# Side-chain changes in a minibinder against Thalassospira MutT

The site on the DNA mismatch repair protein MutT from Thalassospira poses a mixed chemical problem. A helix exposes tyrosines among acidic and basic side chains, while a nearby loop runs from nonpolar residues into polar and acidic ones. A binder has to cover the nonpolar surface while accommodating charges of both signs.

Target sequence: MAGPIFGTPRMGQSYNVQDCVYAVIKRENGDVAVARTPKGIVLLGGGVEDGESERDALYREAYEESGYRAHILSRLGFASQYVNNAAKDRFRLKRATFFLCELTEKIGPPVDQDHELLWLPYKEAHESLIRPFHRWALEFVR

Starting 66-residue minibinder: ERLDFARFARFRGRKAPYYLIRYLIYLEEMARERPGSRGWRRRARKLRAFAERQGYDIERYKRELA

Here is the predicted structure of the unmutated complex.
Amino acid sequence: MAGPIFGTPRMGQSYNVQDCVYAVIKRENGDVAVARTPKGIVLLGGGVEDGESERDALYREAYEESGYRAHILSRLGFASQYVNNAAKDRFRLKRATFFLCELTEKIGPPVDQDHELLWLPYKEAHESLIRPFHRWALEFVR
Amino acid sequence: ERLDFARFARFRGRKAPYYLIRYLIYLEEMARERPGSRGWRRRARKLRAFAERQGYDIERYKRELA
């Protein structure tokens, strides 16, 4: 595994590995696509399921979270992050591939109703993203 | 791993079948466009079976969404 590692693991804590994909999307006016969720502002994306390719996971997550079809332009990079959720007894090492993407056709409402697609100026998006490895990935399109 | 359809349990009222069926239509489109990626067809089959178990008239809703 190559790429930066963000977050600090707790000493003695076991972490479940979760392979993830995320979309970095910037439209012509410079706005960046993000999702507002109950946890905060995040990039579109999520976990890769068993038997699912990274590209298919990205297409699926983009639709589920935004209602849009996505188009992958290129691979940007790879980074990992420790995520501690002691309240839910959930400790994950998220290993993520980041893709440069665009949203194309709006197909319908998102499946994930607790996600709201937002378009934010780059600086606001960067400041609002709750996860350091999302902020790192967004810097590729600064 | 198991497809997570629990998010459809949060839908209330008569809109729930339409949200589920739009997702099914998308999955079927992706299965046609990416036939070598077997996961799309598998996910579509599982969602269709779930919709049938809920008693949804899939073809009626598809016509209404067309």
């Amino acid at each position: 595994m190559a790429g930066p590692i963000f977050g600090t693991p707790r000493m003695g804590q076991s972490y479940n590995v979760q392979d993830c994909v995320y979309a970095v999307i910037k439209r012509e006016n410079g706005d960046v696509a993000v999702a507002r969720t109950p946890k905060g502002i995040v990039l579109l994306g999520g976990g890769v399921e068993d038997g699912e390719s990274e590209r298919d996971a990205l297409y699926r997550e983009a639709y589920e979270e935004s209602g849009y079809r996505a188009h992958i332009l290129s691979r940007l990079g790879f980074a990992s992050q420790y995520v501690n959720n002691a309240a839910k007894d959930r400790f994950r090492l998220k290993r993520a591939t980041f893709f440069l993407c665009e949203l194309t056709e709006k197909i319908g409402p998102p499946v994930d109703q607790d996600h709201e697609l937002l378009w934010l100026p780059y600086k606001e998006a960067h400041e609002s993203l709750i996860r350091p490895f999302h902020r790192w990935a967004l810097e590729f399109v600064r | 791993e198991r497809l997570d359809f629990a998010r459809f349990a949060r839908f209330r009222g008569r809109k729930a079948p339409y949200y589920l069926i739009r997702y099914l239509i998308y999955l079927e489109e992706m299965a046609r466009e990416r036939p070598g990626s077997r996961g799309w067809r598998r996910r579509a089959r599982k969602l269709r079976a779930f919709a049938e178990r809920q008693g949804y008239d899939i073809e009626r809703y598809k016509r209404e969404l067309a």

All structures and outcomes described here are computed, and none comes from experiment.

In the starting model, binder helix 1 meets the target loop around Val111, helix 2 lies against target Tyr59, Tyr63 and Glu64, and helix 3 reaches target Asp56 and Arg60. Each variant is made from, and compared with, the incumbent, the best design up to that point.

## 1. Phe11Arg

With Phe11Arg, in binder helix 1, predicted affinity increases. The phenylalanine rests against target Gln113, whereas the arginine forms a salt bridge with target Asp114. Nearby, binder Leu3 and Phe8 gain contact with target Val111 and Gln113, respectively, and binder Arg7 releases target Val111 and Asp112. A cation plausibly suits this acidic loop, although the repacking could also account for the gain. The change is carried forward.

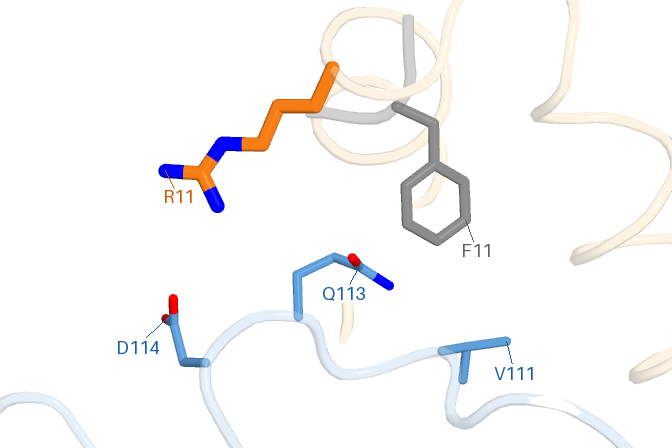
Phe11Arg beside target Val111, Gln113 and Asp114, with the old side chain in gray, the new one in orange and target residues in blue. Throughout, dashed lines are the polar contacts of just the one model drawn; the text goes by what most predictions agree on, which may be fewer bonds.

## 2. Glu1Trp/Arg11Trp/Tyr26Val

The Glu1Trp/Arg11Trp/Tyr26Val variant ranks worse than the incumbent. Binder Glu1 gives up salt bridges to target Arg90 and Arg92, and binder Arg11 its bridge to target Asp114. In helix 2, Tyr26 had hydrogen-bonded to the backbone of target Tyr59 and packed against target Tyr63 and Ile107. None of the replacements keeps a persistent contact, and the binder sits differently on the target. The loss cannot be assigned to any one change.

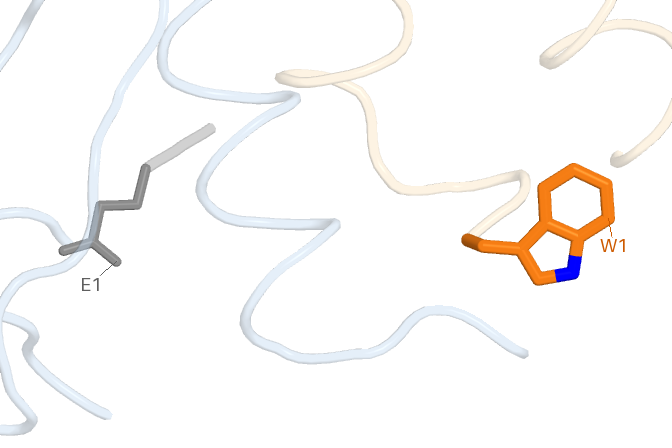
Glu1Trp, with the old binder superimposed on the new pose and no target residue near enough to be drawn.

## 3. Arg34Tyr

Arg34Tyr, in the loop after binder helix 2, makes a far better predicted binder. The arginine pairs with target Asp56 and leans on target Tyr59; the tyrosine instead lies against target Arg55. Binder Ser37 gains a hydrogen bond to that same arginine, while binder Tyr26 loses contact with target Ile107. Removing a positive charge beside target Arg55 may contribute, as may the new packing. This variant becomes the incumbent.

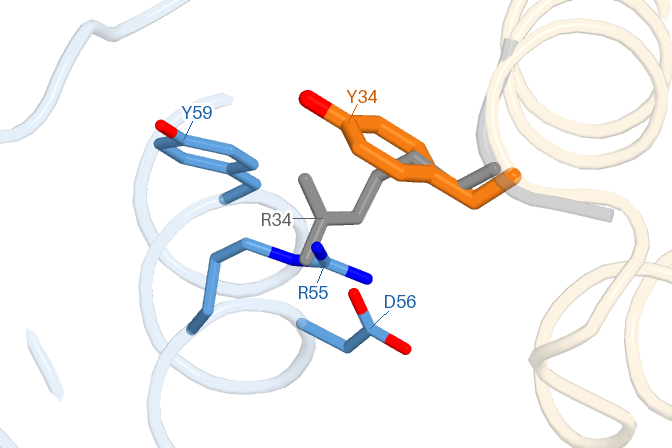
Arg34Tyr with target Arg55, Asp56 and Tyr59.

## 4. Tyr19Lys

When Tyr19Lys is introduced in helix 2, predicted affinity falls sharply. The tyrosine covers target Pro109, while the lysine contacts target Val111. Binder Leu3 also loses target Glu64 and Val111, and binder Arg22 no longer packs against target Ile107. Aromatic rings stack well on proline, and a flexible, charged chain is probably a poor substitute.

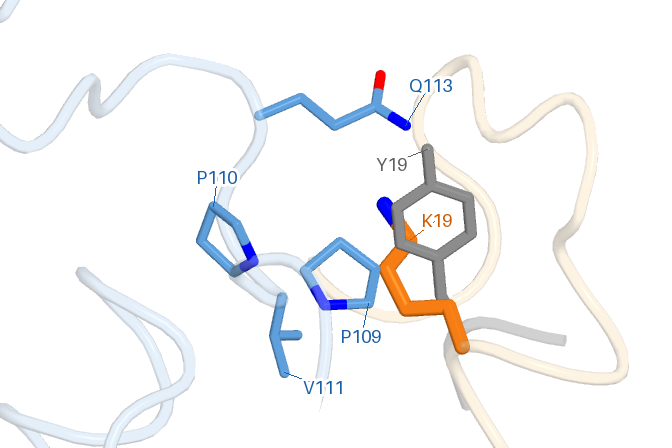
Tyr19Lys beside target Pro109, Pro110, Val111 and Gln113.

## 5. Glu1Asn

Glu1Asn leaves predicted affinity essentially unchanged and is not retained. The binder's N-terminal glutamate forms a salt bridge with target Arg92, whereas the asparagine only grazes target Arg90 and Arg92. An ion pair at a chain end may be worth little against competition from water.

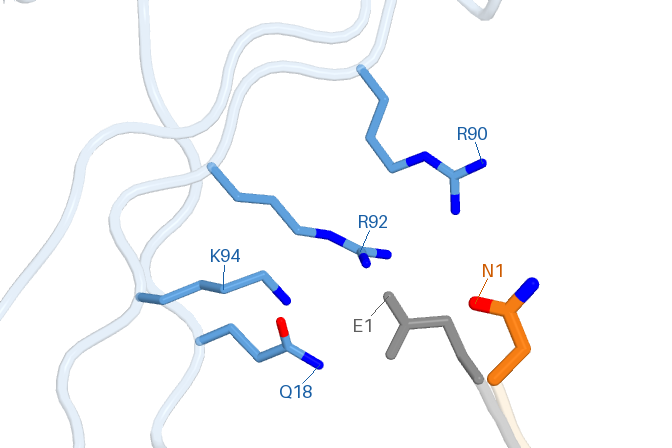
Glu1Asn with target Gln18, Arg90, Arg92 and Lys94.

## 6. Leu3Tyr

Leu3Tyr, in the binder's N-terminal loop, is computed to be strongly unfavorable. Both side chains contact target Glu64 and Val111, and the tyrosine adds a hydrogen bond to that glutamate. Binder Tyr26 also gains packing against target Arg69 and Ile107. These contacts do not explain the loss.

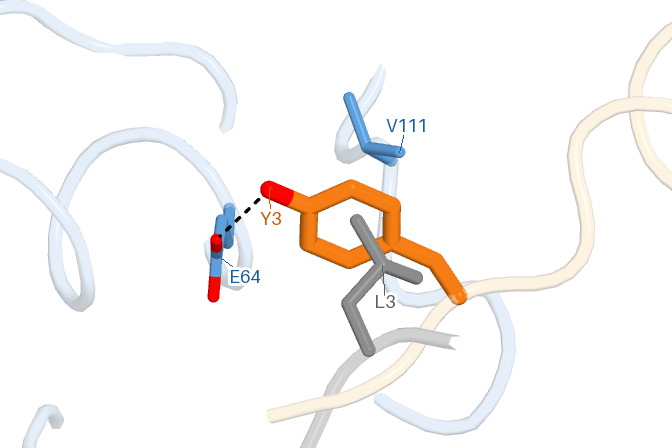
Leu3Tyr beside target Glu64 and Val111.

## 7. Tyr34Glu

The loop change Tyr34Glu ranks far worse. Packing against target Arg55 gives way to a salt bridge with it, and binder Ser37 loses its hydrogen bond there. Binder Met30 and Arg22 lose packing against target Tyr59 and Ile107, respectively, although binder Arg2 gains target Glu49 and binder Tyr26 regains target Ile107. The new ion pair apparently fails to offset the disturbance around it.

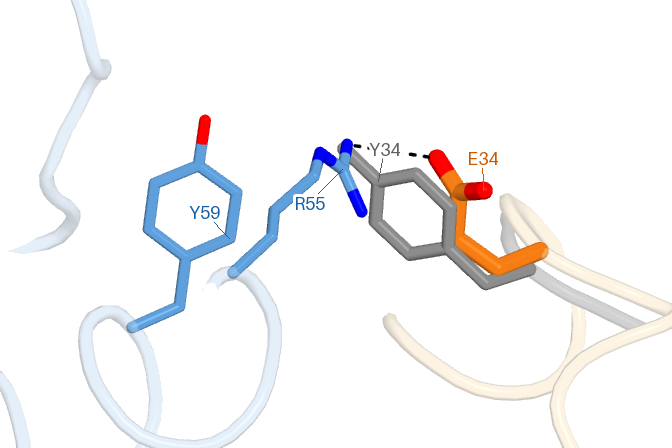
Tyr34Glu with target Arg55 and Tyr59.

## 8. Glu1Ser

Glu1Ser ranks level with the incumbent, which stays in place. The binder's first residue exchanges its salt bridge with target Arg92 for a hydrogen bond to target Asp112. Either the interactions are of similar value or neither contributes much.

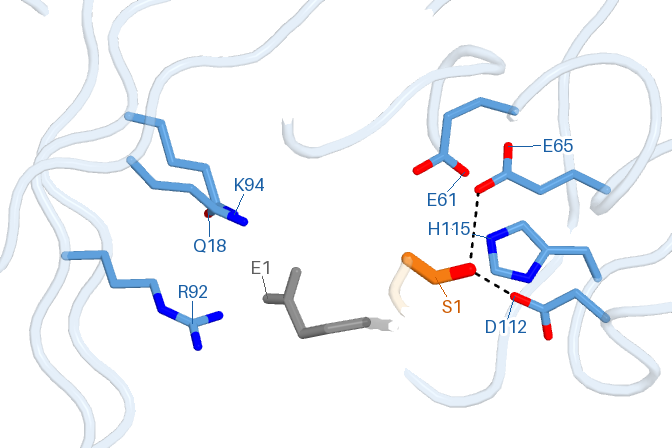
Glu1Ser among target residues including Arg92, Lys94, Asp112 and His115.

## 9. Arg43Tyr

With Arg43Tyr, in helix 3, predicted affinity decreases. The arginine bridges to target Glu49 and lies against target Arg60 despite their like charges. The tyrosine preserves that packing and hydrogen-bonds to target Glu64, but forfeits the salt bridge. Binder Leu3 loses target Glu64, while binder Arg2 gains target Glu49. Attraction to the neighboring acids seems to outweigh repulsion from target Arg60.

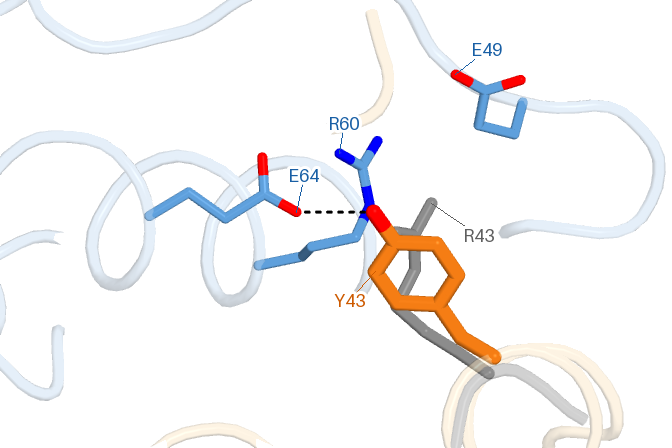
Arg43Tyr with target Glu49, Arg60 and Glu64.

## 10. Phe8Val

Phe8Val, in helix 1, is computed to be favorable. The phenylalanine spans target Val111 and Gln113, and the valine keeps only the former. Binder Arg12 gains a hydrogen bond to the backbone of target Pro110 and binder Leu3 reaches target Asp112, while binder Arg22 loses its bond to the backbone of target Ile107. The smaller side chain may let the helix settle more comfortably against this loop. Val8 is carried forward.

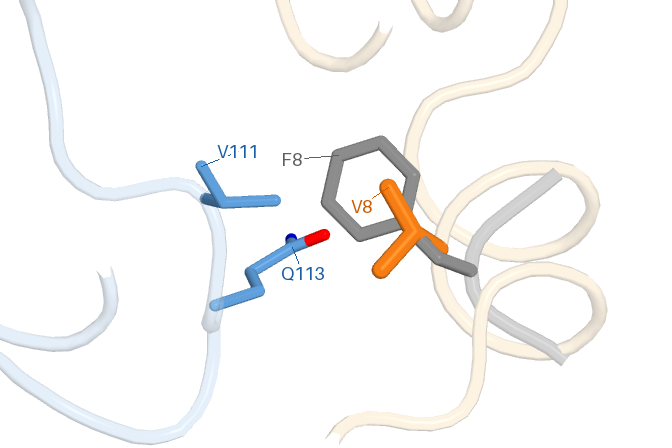
Phe8Val beside target Val111 and Gln113.

## 11. Glu1Met

Glu1Met has no appreciable effect on predicted affinity, and Glu1 stays. The salt bridge to target Arg92 disappears, and the methionine finds no lasting partner. Elsewhere, binder Arg43 gains a bridge to target Glu64 as binder Arg2 loses its bridge to target Glu49. The terminal side chain again appears to matter little.

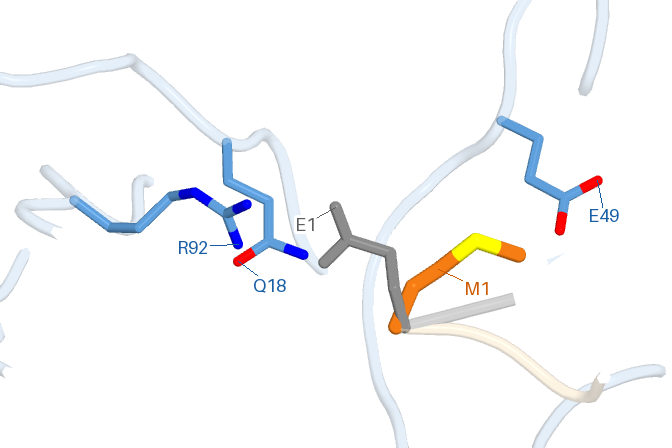
Glu1Met with target Gln18, Glu49 and Arg92.

## 12. Arg11Lys

Arg11Lys, in helix 1, ranks about the same and is not adopted. The lysine keeps the charge and the packing against target Gln113, but lacks the arginine's salt bridge to target Asp114. That particular ion pair therefore seems dispensable.

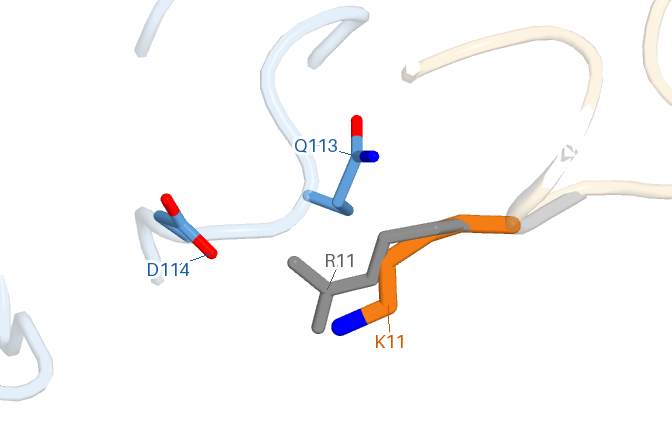
Arg11Lys beside target Gln113 and Asp114.

## 13. Met30Val/Trp40His/Arg43Glu

Met30Val/Trp40His/Arg43Glu is a much poorer predicted binder. In the incumbent, binder Met30 and Trp40 both cover target Tyr59, the tryptophan also engages target Asp56 and Arg60, and binder Arg43 pairs with target Glu49 and Glu52. The variant cannot be placed reliably on the target, so its contacts are unknown. Reduced nonpolar surface and charge reversal are both plausible causes, but this variant does not separate them.

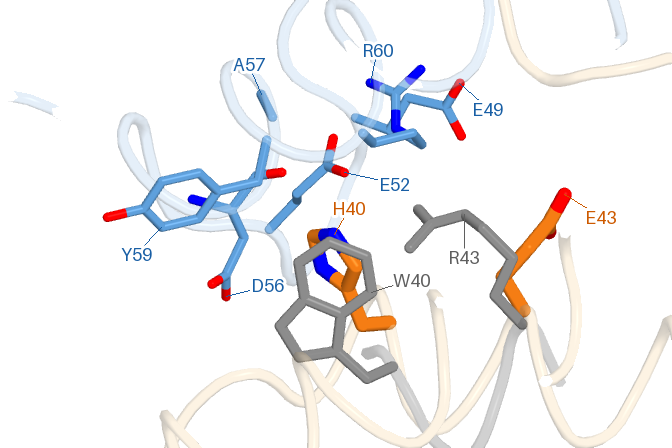
Trp40His and Arg43Glu with target residues including Glu49, Glu52, Asp56, Tyr59 and Arg60.

## 14. Arg43Asp

With Arg43Asp alone, predicted affinity falls steeply. Helix 3 loses its salt bridges to target Glu49 and Glu52, along with the arginine's packing against target Arg60, and the aspartate places a negative charge near target Glu52. Together with the smaller loss for neutral tyrosine, this suggests that the position favors a cation and penalizes an acid.

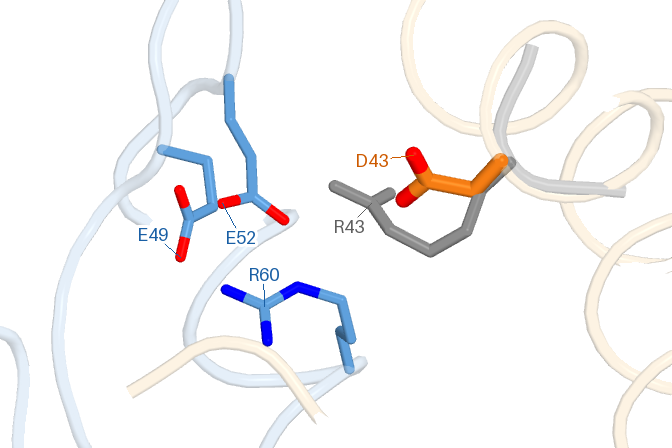
Arg43Asp with target Glu49, Glu52 and Arg60.

## 15. Tyr34Asp

Tyr34Asp is computed to be roughly neutral, and the incumbent keeps Tyr34. The ring, which now contacts target Arg55 and Tyr59, is replaced by a carboxylate that bridges to target Arg55 but lies near target Asp56. Binder Ser37 loses its bond to target Arg55, as it does with glutamate. Neither a need for an aromatic ring nor an intolerance of acids therefore describes this position. Binder Met30 keeps its contact with target Tyr59 here, which may partly explain why the two acids differ.

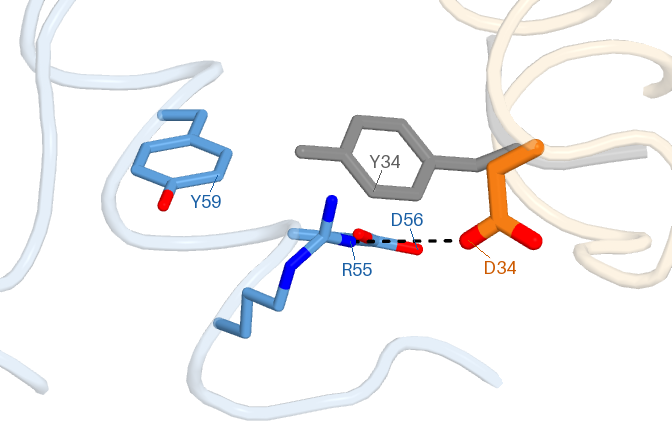
Tyr34Asp beside target Arg55, Asp56 and Tyr59.

## 16. Trp40Arg

Trp40Arg, in helix 3, ranks far worse than the incumbent. The tryptophan hydrogen-bonds to target Asp56 and spreads across target Asp56, Tyr59 and Arg60. The arginine engages only the aspartate, through packing and a salt bridge. Binder Glu1, Arg2 and Ser37 also lose polar contacts, although binder Arg43 gains a bridge to target Glu64. An ion pair apparently cannot replace the broad face of the indole.

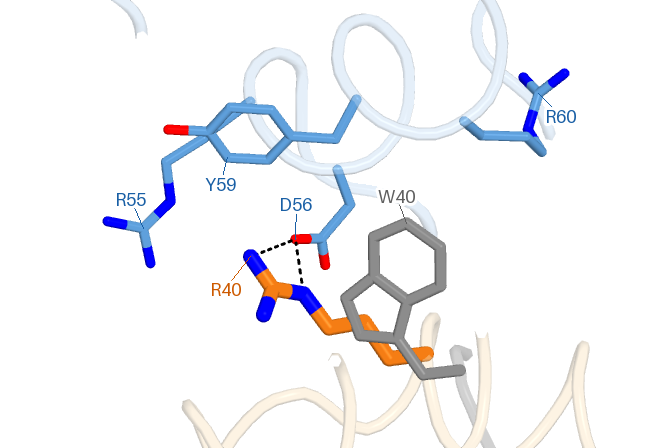
Trp40Arg with target Arg55, Asp56, Tyr59 and Arg60.

## 17. Arg11Tyr/Tyr26Phe/Gly39Ala

With Arg11Tyr/Tyr26Phe/Gly39Ala, predicted affinity rises. Binder Tyr11 stays against target Gln113 without the salt bridge to target Asp114. Binder Phe26, lacking a hydroxyl, loses the bond to the backbone of target Tyr59, but keeps target Tyr63 and adds target Ile107. In helix 3, Ala39 touches target Glu52 where glycine had no stable contact, and alanine also generally stabilizes helices. Binder Arg12 gains a hydrogen bond to the backbone of target Val111, while binder Glu1 and Ser37 release target Arg92 and Arg55, respectively. All three changes are kept, though none can be credited individually.

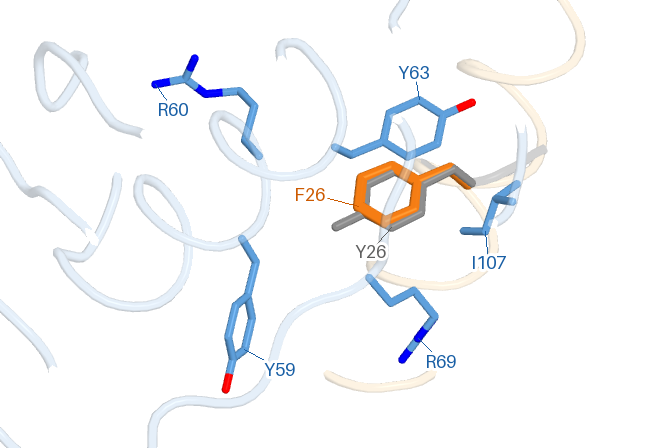
Tyr26Phe with target Tyr59, Arg60, Tyr63, Arg69 and Ile107.

## The resulting design and the target's preferences

Variant 17 is the best design overall and ranks far better than the start, from which it differs by Phe8Val/Phe11Tyr/Tyr26Phe/Arg34Tyr/Gly39Ala. Its interface is predicted with confidence.

Final sequence: ERLDFARVARYRGRKAPYYLIRYLIFLEEMAREYPGSRAWRRRARKLRAFAERQGYDIERYKRELA

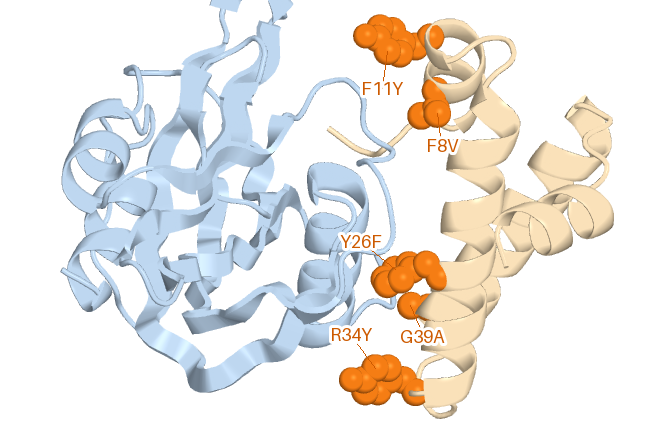
The whole final complex, with the target in pale blue, the binder in pale orange and side chains that differ from the start as orange spheres.

Along the target helix, the predictions favor broad packing flanked by complementary charge. The clearest preferences are for tryptophan at binder position 40, over target Asp56, Tyr59 and Arg60, and arginine at position 43, near target Glu49 and its acidic neighbors. Binder Tyr23, Phe26 and Met30 cover the target's tyrosines, and binder Glu29 and Glu33 pair with target Arg69, although none of these is tested alone. Beside target Arg55, binder position 34 accepts tyrosine or aspartate.

Along the target loop, the predictions favor binder Tyr19 on target Pro109 and aliphatic side chains, binder Leu3 and Val8, on target Val111. Binder position 11 accepts arginine, lysine or, alongside other changes, tyrosine, and position 1 tolerates every single change tried.

The models disfavor the aromatic rings tried at binder positions 3 and 8, lysine at 19, arginine or glutamate at 34, arginine at 40, and tyrosine or especially aspartate at 43. An added salt bridge or hydrogen bond does not by itself signal higher predicted affinity here, and should be weighed against the packing it displaces.